Engineer: The target is peptidyl-tRNA hydrolase, with this sequence: MGIRSFIHRLTAPPIKEHVPAGNYKLAIVVNNALKMKKGKIAAQVGHGAVSATLASSPALLDAWFSSGQAKICLKGDSDEHLLELKKKAEQSGLPAVKIRDAGRTQIPAGSLTIVAIGPALKEDLETITGDLKLL

The starting design is a 64-residue minibinder: EEVFEENSDRAKFYAQIFYDTIKYIFSDDDNEFSVIFKFIDKNGNPTVYKISFKDGEWSLKRIK

This is the structural model for those sequences.
């Protein structure tokens, strides 16, 4: 039922759950080991942001949108590094999604291209991604 | 050039997320490029968008 539906927002009038006040961001970690060209990176990053949105509760999305939909794009070193970051995010209670490429261009099918962490408080994201360099 | 005010609020919303993300991340890049992406609803009907950066200008267009 409705499995392929992209749902980011419910029609319910009130938000039933609350999230802490603060500045929310989405951290998008790109697998730099794949040496993707800018067009491919753009496609993967866009996909990561949409997937993170689909996985987020209405309250979390409201907090992120109220923070201006802030995003930060970072370099990850390898598949293993991205998976480690995702695991650490989940262990800290942060949302995390991964994107694997369909294999149409440039890289092998199923390659881990992106891990998106959040939306989450800026401070919480920094505990996971604070040492990573900007893309 | 299409005016984007059609009935697919969910597809339009996600297309805007896609666009804002790419524009934000590549805002300092002078190179031209484009990305085509689509959303498939539960009935299998696609909605297709194109994001372009050309001549220093960003655009988001529905092309199907």
């Amino acid at each position: 039922m409705g499995i392929r539906s992209f749902i980011h927002r419910l029609t319910a009038p009130p938000i039933k759950e609350h999230v802490p006040a603060g500045n929310y961001k989405l951290a998008i970690v790109v697998n730099n080991a794949l040496k993707m060209k800018k067009g491919k990176i753009a496609a993967q990053v866009g996909h990561g942001a949409v997937s993170a949105t689909l996985a987020s509760s209405p309250a979390l999305l409201d907090a992120w949108f109220s923070s201006g939909q802030a995003k930060i794009c970072l370099k990850g070193d390898s598949d293993e590094h991205l998976l480690e970051l995702k695991k650490k995010a989940e262990q800290s209670g942060l949302p995390a999604v991964k994107i694997r490429d369909a294999g149409r261009t440039q890289i092998p099918a199923g390659s881990l291209t992106i891990v998106a962490i959040g939306p989450a408080l800026k401070e919480d994201l920094e505990t996971i991604t604070g040492d990573l360099k900007l893309l | 050039e299409e005016v984007f005010e059609e009935n697919s609020d969910r597809a339009k919303f996600y297309a805007q997320i896609f666009y804002d993300t790419i524009k934000y991340i590549f805002s300092d890049d002078d190179n031209e490029f484009s990305v085509i992406f689509k959303f498939i609803d539960k009935n299998g009907n696609p909605t297709v968008y194109k994001i372009s950066f050309k001549d220093g200008e960003w655009s988001l267009k529905r092309i199907k």

How does it sit on the target?

Analyst: Its first helix lies against a largely nonpolar, helical surface. Binder F13, Y14, I17 and F18 cover a patch that includes target G46, A49, V50, T53, L54 and F65. Further along, binder T21, Y24 and I25 reach target V45, K71 and C73. The following loop meets target K38, and the second strand rests on target A42 and A43. Structures and outcomes alike are computed rather than measured, with each effect drawn from comparing predicted interfaces.

Engineer: What does N31E do in the binder's loop?

Analyst: It is predicted to strengthen binding, and this variant becomes the running best. N31 has no consistent contact, whereas E31 lies against target K38 and hydrogen bonds to it through the backbone. A negative charge may also suit the surroundings of that lysine.

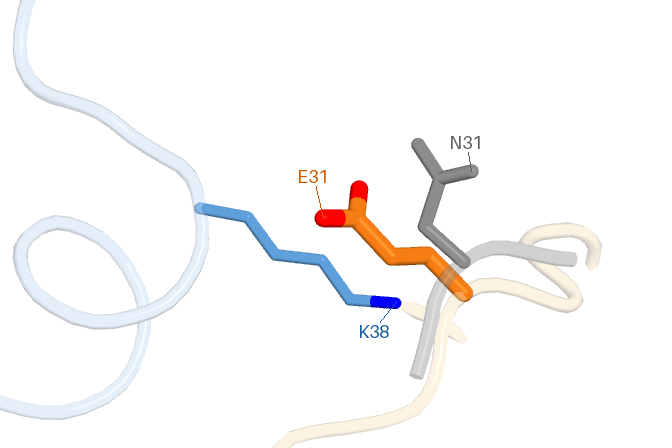
Binder N31E beside target K38, with the old side chain in gray, the new one in orange and target residues in blue. The close-ups each come from a single predicted structure, whose polar contacts are dashed; some don't hold up in repeat predictions, and the text doesn't count them.

Engineer: What about E6L, in the first strand?

Analyst: Predicted binding is about the same, so E6 stays. The glutamate grazes target L54, while leucine rests on V50. Meanwhile binder F4 loses target V50, and binder E2 trades its hydrogen bond with target H47 for a salt bridge with K40. The gains and losses may cancel.

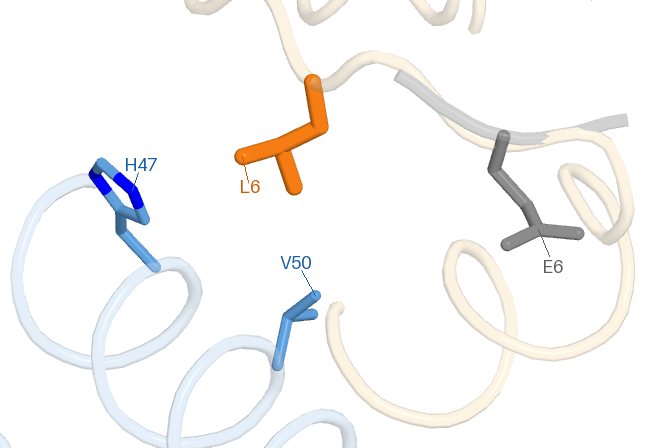
E6L near target H47 and V50, with the old binder laid onto the new pose.

Engineer: And F33N, in the second strand?

Analyst: That is a far poorer predicted binder. In the running best, F33 leans on target K38, but with asparagine the binder cannot be placed reliably. A small polar amide probably cannot replace the ring's broad nonpolar surface.

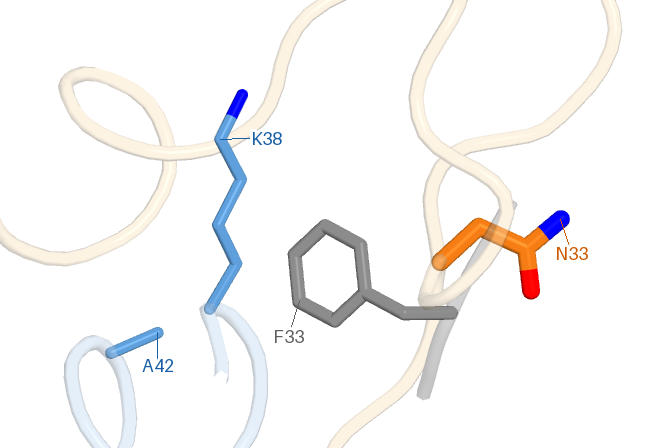
F33N with target K38 and A42.

Engineer: How does I17M fare in the helix?

Analyst: It is predicted to weaken binding sharply. I17 sits against target A49 and F65, and the methionine variant has no dependable pose. Both residues are hydrophobic, so the compact, branched shape of isoleucine may be what matters.

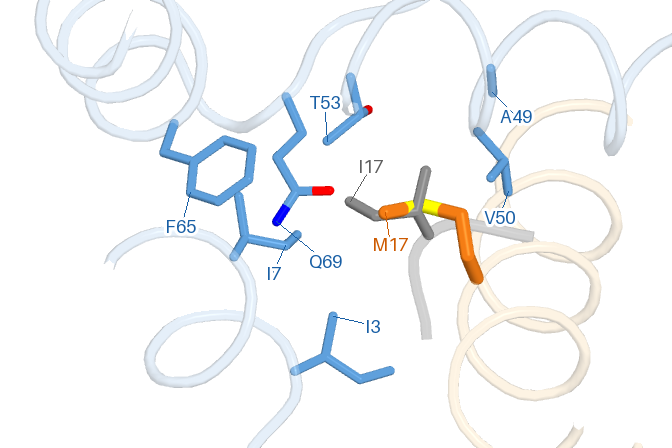
I17M among target residues including A49, V50, T53 and F65.

Engineer: Back at binder position 33, what does F33W do?

Analyst: It gives a poorer predicted binder, so F33 remains. Tryptophan keeps target K38 and adds A42, while binder E31 exchanges its backbone hydrogen bond to K38 for a salt bridge. The larger ring may disturb the neighbouring loop, although the contacts give no clear cause.

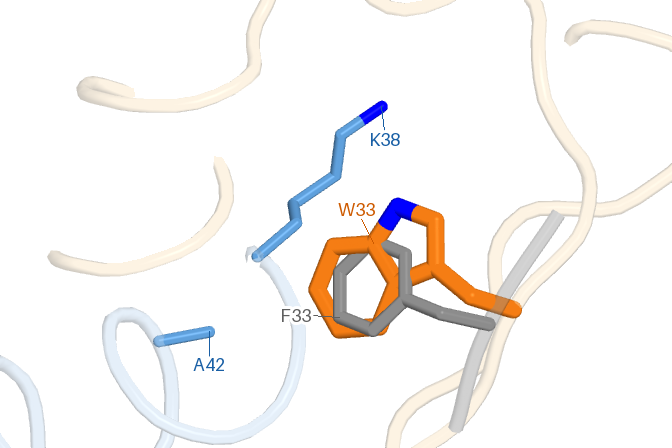
F33W beside target K38 and A42.

Engineer: What happens with F13K, in the helix?

Analyst: This change is expected to weaken binding. F13 lies against target F65, and lysine finds no lasting partner. Binder I17 picks up target T53, but that apparently does not make up for losing the contact between two aromatic rings.

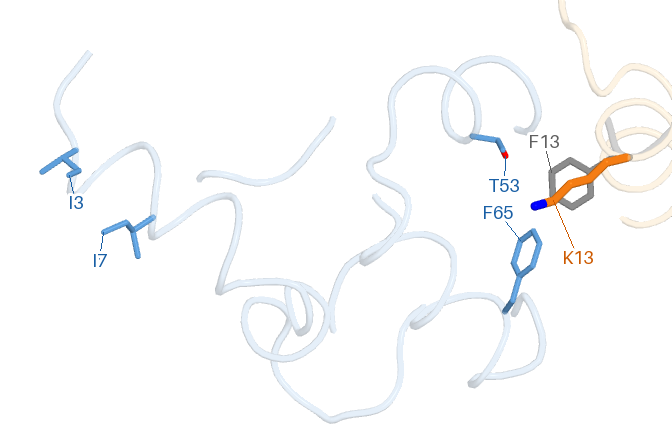
F13K with nearby target residues, including T53 and F65.

Engineer: And E6F in the first strand?

Analyst: It is a far better predicted binder, so E6F joins N31E in the running best. Where glutamate only brushes target L54, phenylalanine covers H47, V50 and L54, and the pose shifts. Binder E2 moves from target H47 to a salt bridge with K40, though it also nears the like charge of D101. That salt bridge appears with E6L too, so the ring's wider coverage is the likelier explanation.

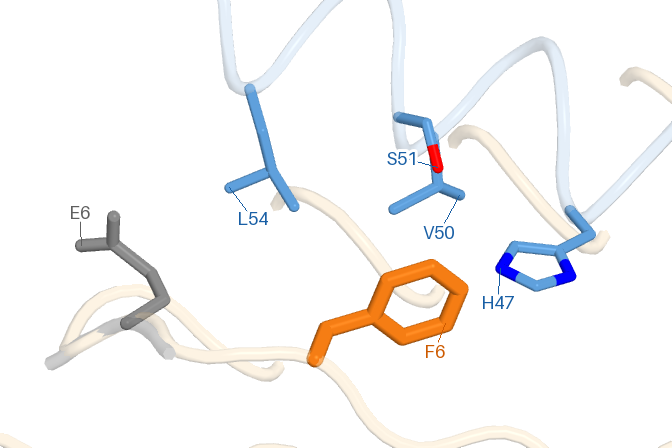
E6F with target H47, V50, S51 and L54, the old binder laid onto the new pose.

Engineer: What comes of F39V, in the second strand?

Analyst: Binding is predicted to weaken greatly. F39 only skims target V50, and valine makes no regular contact. Elsewhere, binder F37 gains V50, but F13 loses target L61 and I17 loses target W64. The ring may support the binder's own fold and so help position the helix.

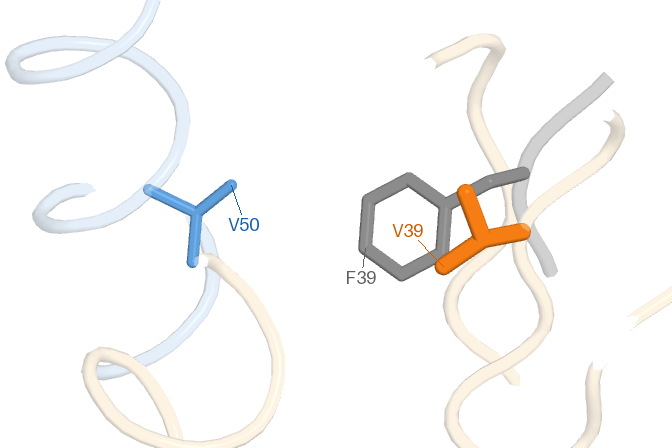
F39V near target V50.

Engineer: How about S8F, in the loop before the helix?

Analyst: The result is a much poorer predicted binder. Serine lightly touches target L54, and phenylalanine settles on nothing. Other contacts rearrange, with binder E2 losing its hydrogen bond to target T105 and binder F13 losing target L61, alongside some gains. The loop may not accommodate a bulky ring.

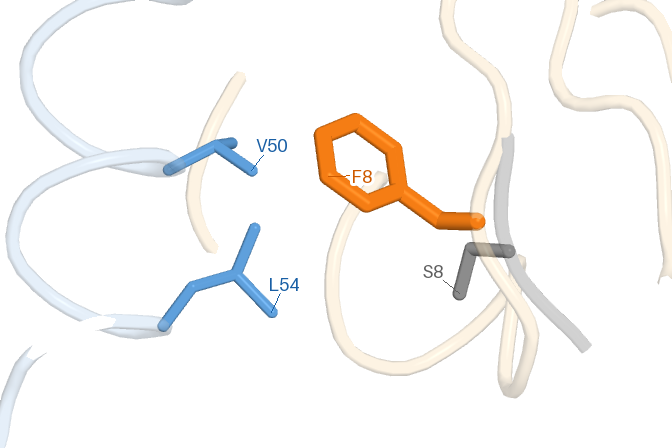
S8F near target V50 and L54, with the old binder laid onto the new pose.

Engineer: What does Q16N do in the helix?

Analyst: It leaves predicted binding essentially unchanged, and Q16 is kept. Glutamine just reaches target I3, while the shorter asparagine has no stable contact. So marginal a touch probably contributes little.

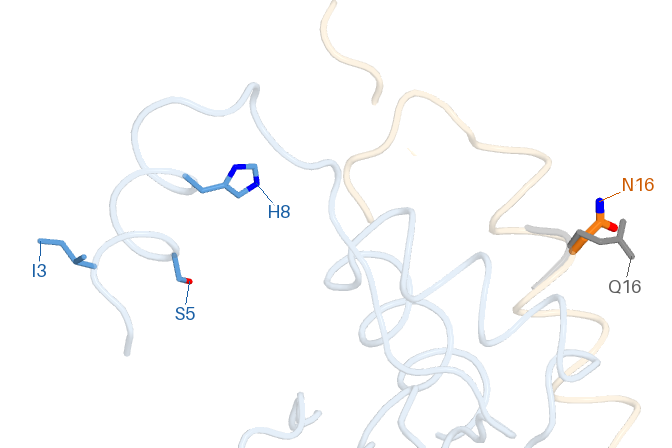
Q16N with target I3, S5 and H8.

Engineer: And F18W, also in the helix?

Analyst: It is predicted to weaken binding by a wide margin. F18 lies over target G46, H47 and V50. Tryptophan keeps these and adds A43, but binder F13 and I17 lose target L61 and W64, respectively. Glycine lets a ring come close to the target's backbone, and a larger ring may lever the rest of the binder's helix out of place.

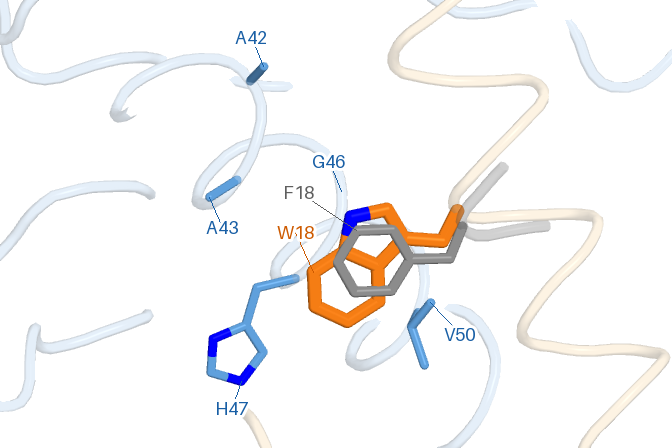
F18W with target A42, A43, G46, H47 and V50.

Engineer: What about T21V, a turn further along?

Analyst: That makes a far poorer predicted binder. T21 fits against target V45, A49 and K71, whereas the valine variant's placement is uncertain. The side chains are similar in size, which suggests that threonine's hydroxyl matters, though no hydrogen bond to the target is evident.

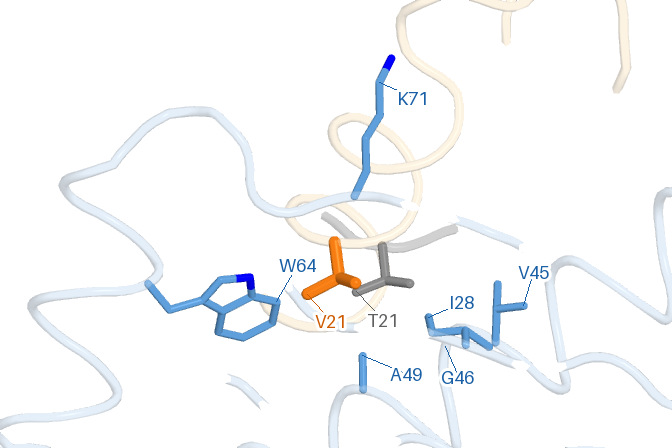
T21V among target residues including V45, A49, W64 and K71.

Engineer: How does the loop change D29M turn out?

Analyst: It is predicted to strengthen binding greatly, and the running best now carries N31E, E6F and D29M. Both aspartate and methionine lie against target K38, so the differences show up nearby. Binder D28 and D30 gain salt bridges to K38, and E31 hydrogen bonds to the backbone of target G39. Methionine may suit the lysine's hydrocarbon stem while letting neighbouring acids reach its charge. That seems to outweigh binder F13 losing target L61 and I22 losing target A42.

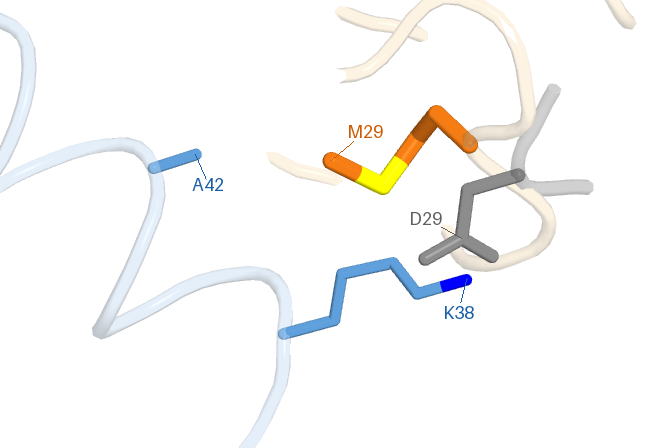
D29M beside target K38 and A42.

Engineer: What is the effect of Y14H, in the helix?

Analyst: Predicted binding weakens severely. Y14 spans target V50, T53 and L54, and with histidine no trustworthy pose emerges. The smaller, more polar ring probably covers this mostly nonpolar patch less well.

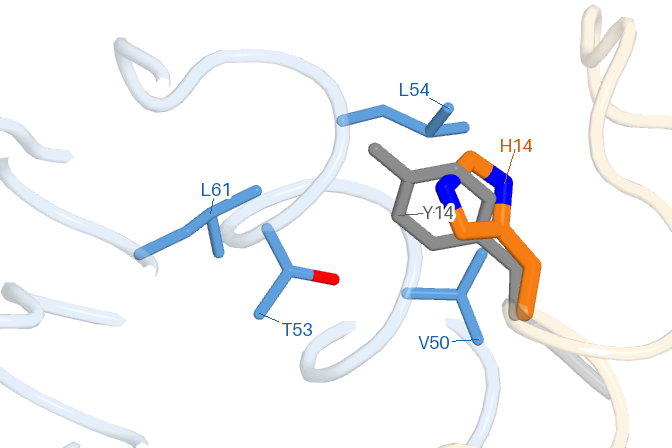
Y14H with target V50, T53, L54 and L61, the variant laid onto the earlier design's pose.

Engineer: And Y24Q, near the end of the helix?

Analyst: It is neither a better nor a poorer predicted binder, so Y24 stays. Tyrosine rests on target K71, and glutamine scarcely reaches it. That contact appears to be dispensable.

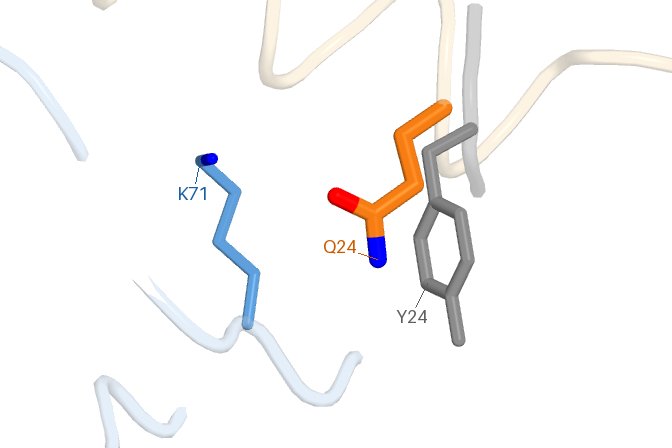
Y24Q beside target K71.

Engineer: What does S8F do now that D29M is present?

Analyst: It is again predicted to weaken binding markedly. This time the ring does settle against target L54, which serine only grazes. Some other contacts form too, but binder I17 loses target W64 and binder F39 loses target V50. Both trials fit the idea that bulk in this loop disturbs packing elsewhere.

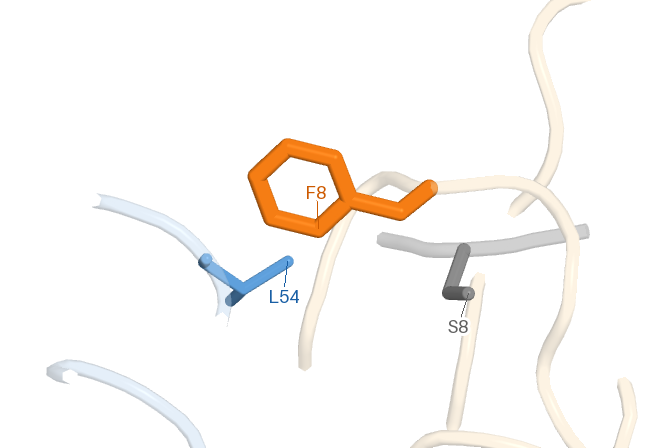
S8F beside target L54.

Engineer: What about Y24K in the helix?

Analyst: Predicted binding holds roughly level, and the running best is unchanged. Lysine gives up the tyrosine's contact with target K71 and finds no steady replacement. As with glutamine, this suggests the interface depends little on that side chain.

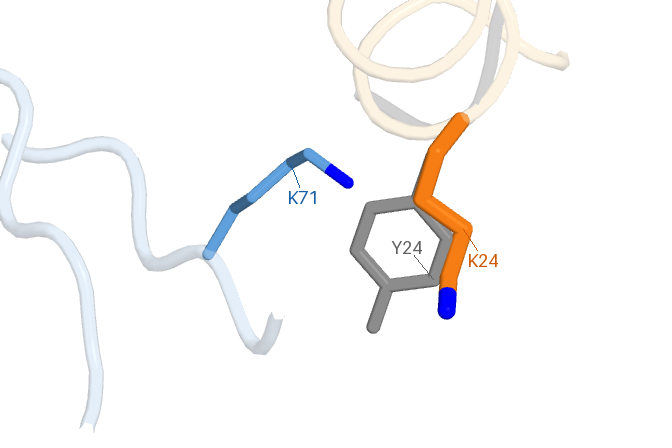
Y24K near target K71.

Engineer: Which design is best overall?

Analyst: The one combining E6F, D29M and N31E. It is a far better predicted binder than the start, and its interface is modelled with confidence. Its sequence is: EEVFEFNSDRAKFYAQIFYDTIKYIFSDMDEEFSVIFKFIDKNGNPTVYKISFKDGEWSLKRIK

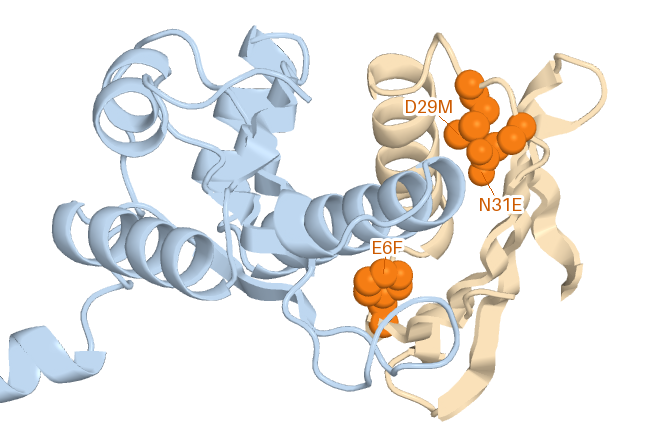
The whole final complex, with the target in pale blue, the binder in pale orange and the side chains from E6F, D29M and N31E as orange spheres.

Engineer: What does this target want from a binder?

Analyst: The predictions favor closely fitted nonpolar cover of the target's helical face. That means phenylalanine at binder positions 6 and 18 and tyrosine at 14, over target G46, H47, V50 and L54, with binder F13 and the branched I17 against target F65. They also favor threonine at binder position 21, beside target A49 and K71, and phenylalanine at 33, over target G39, A42 and A43. Around target K38, the preferred binder loop has methionine at 29 among acidic residues at 28, 30 and 31.

Binder positions 16 and 24 tolerate the polar replacements tried. The changes to avoid in the binder are tryptophan at 18 or 33, more polar residues at 13, 14 or 33, methionine at 17 and valine at 21. Light contact does not make a position free to change, since the predictions also favor keeping the small serine at binder position 8 and the large phenylalanine at 39.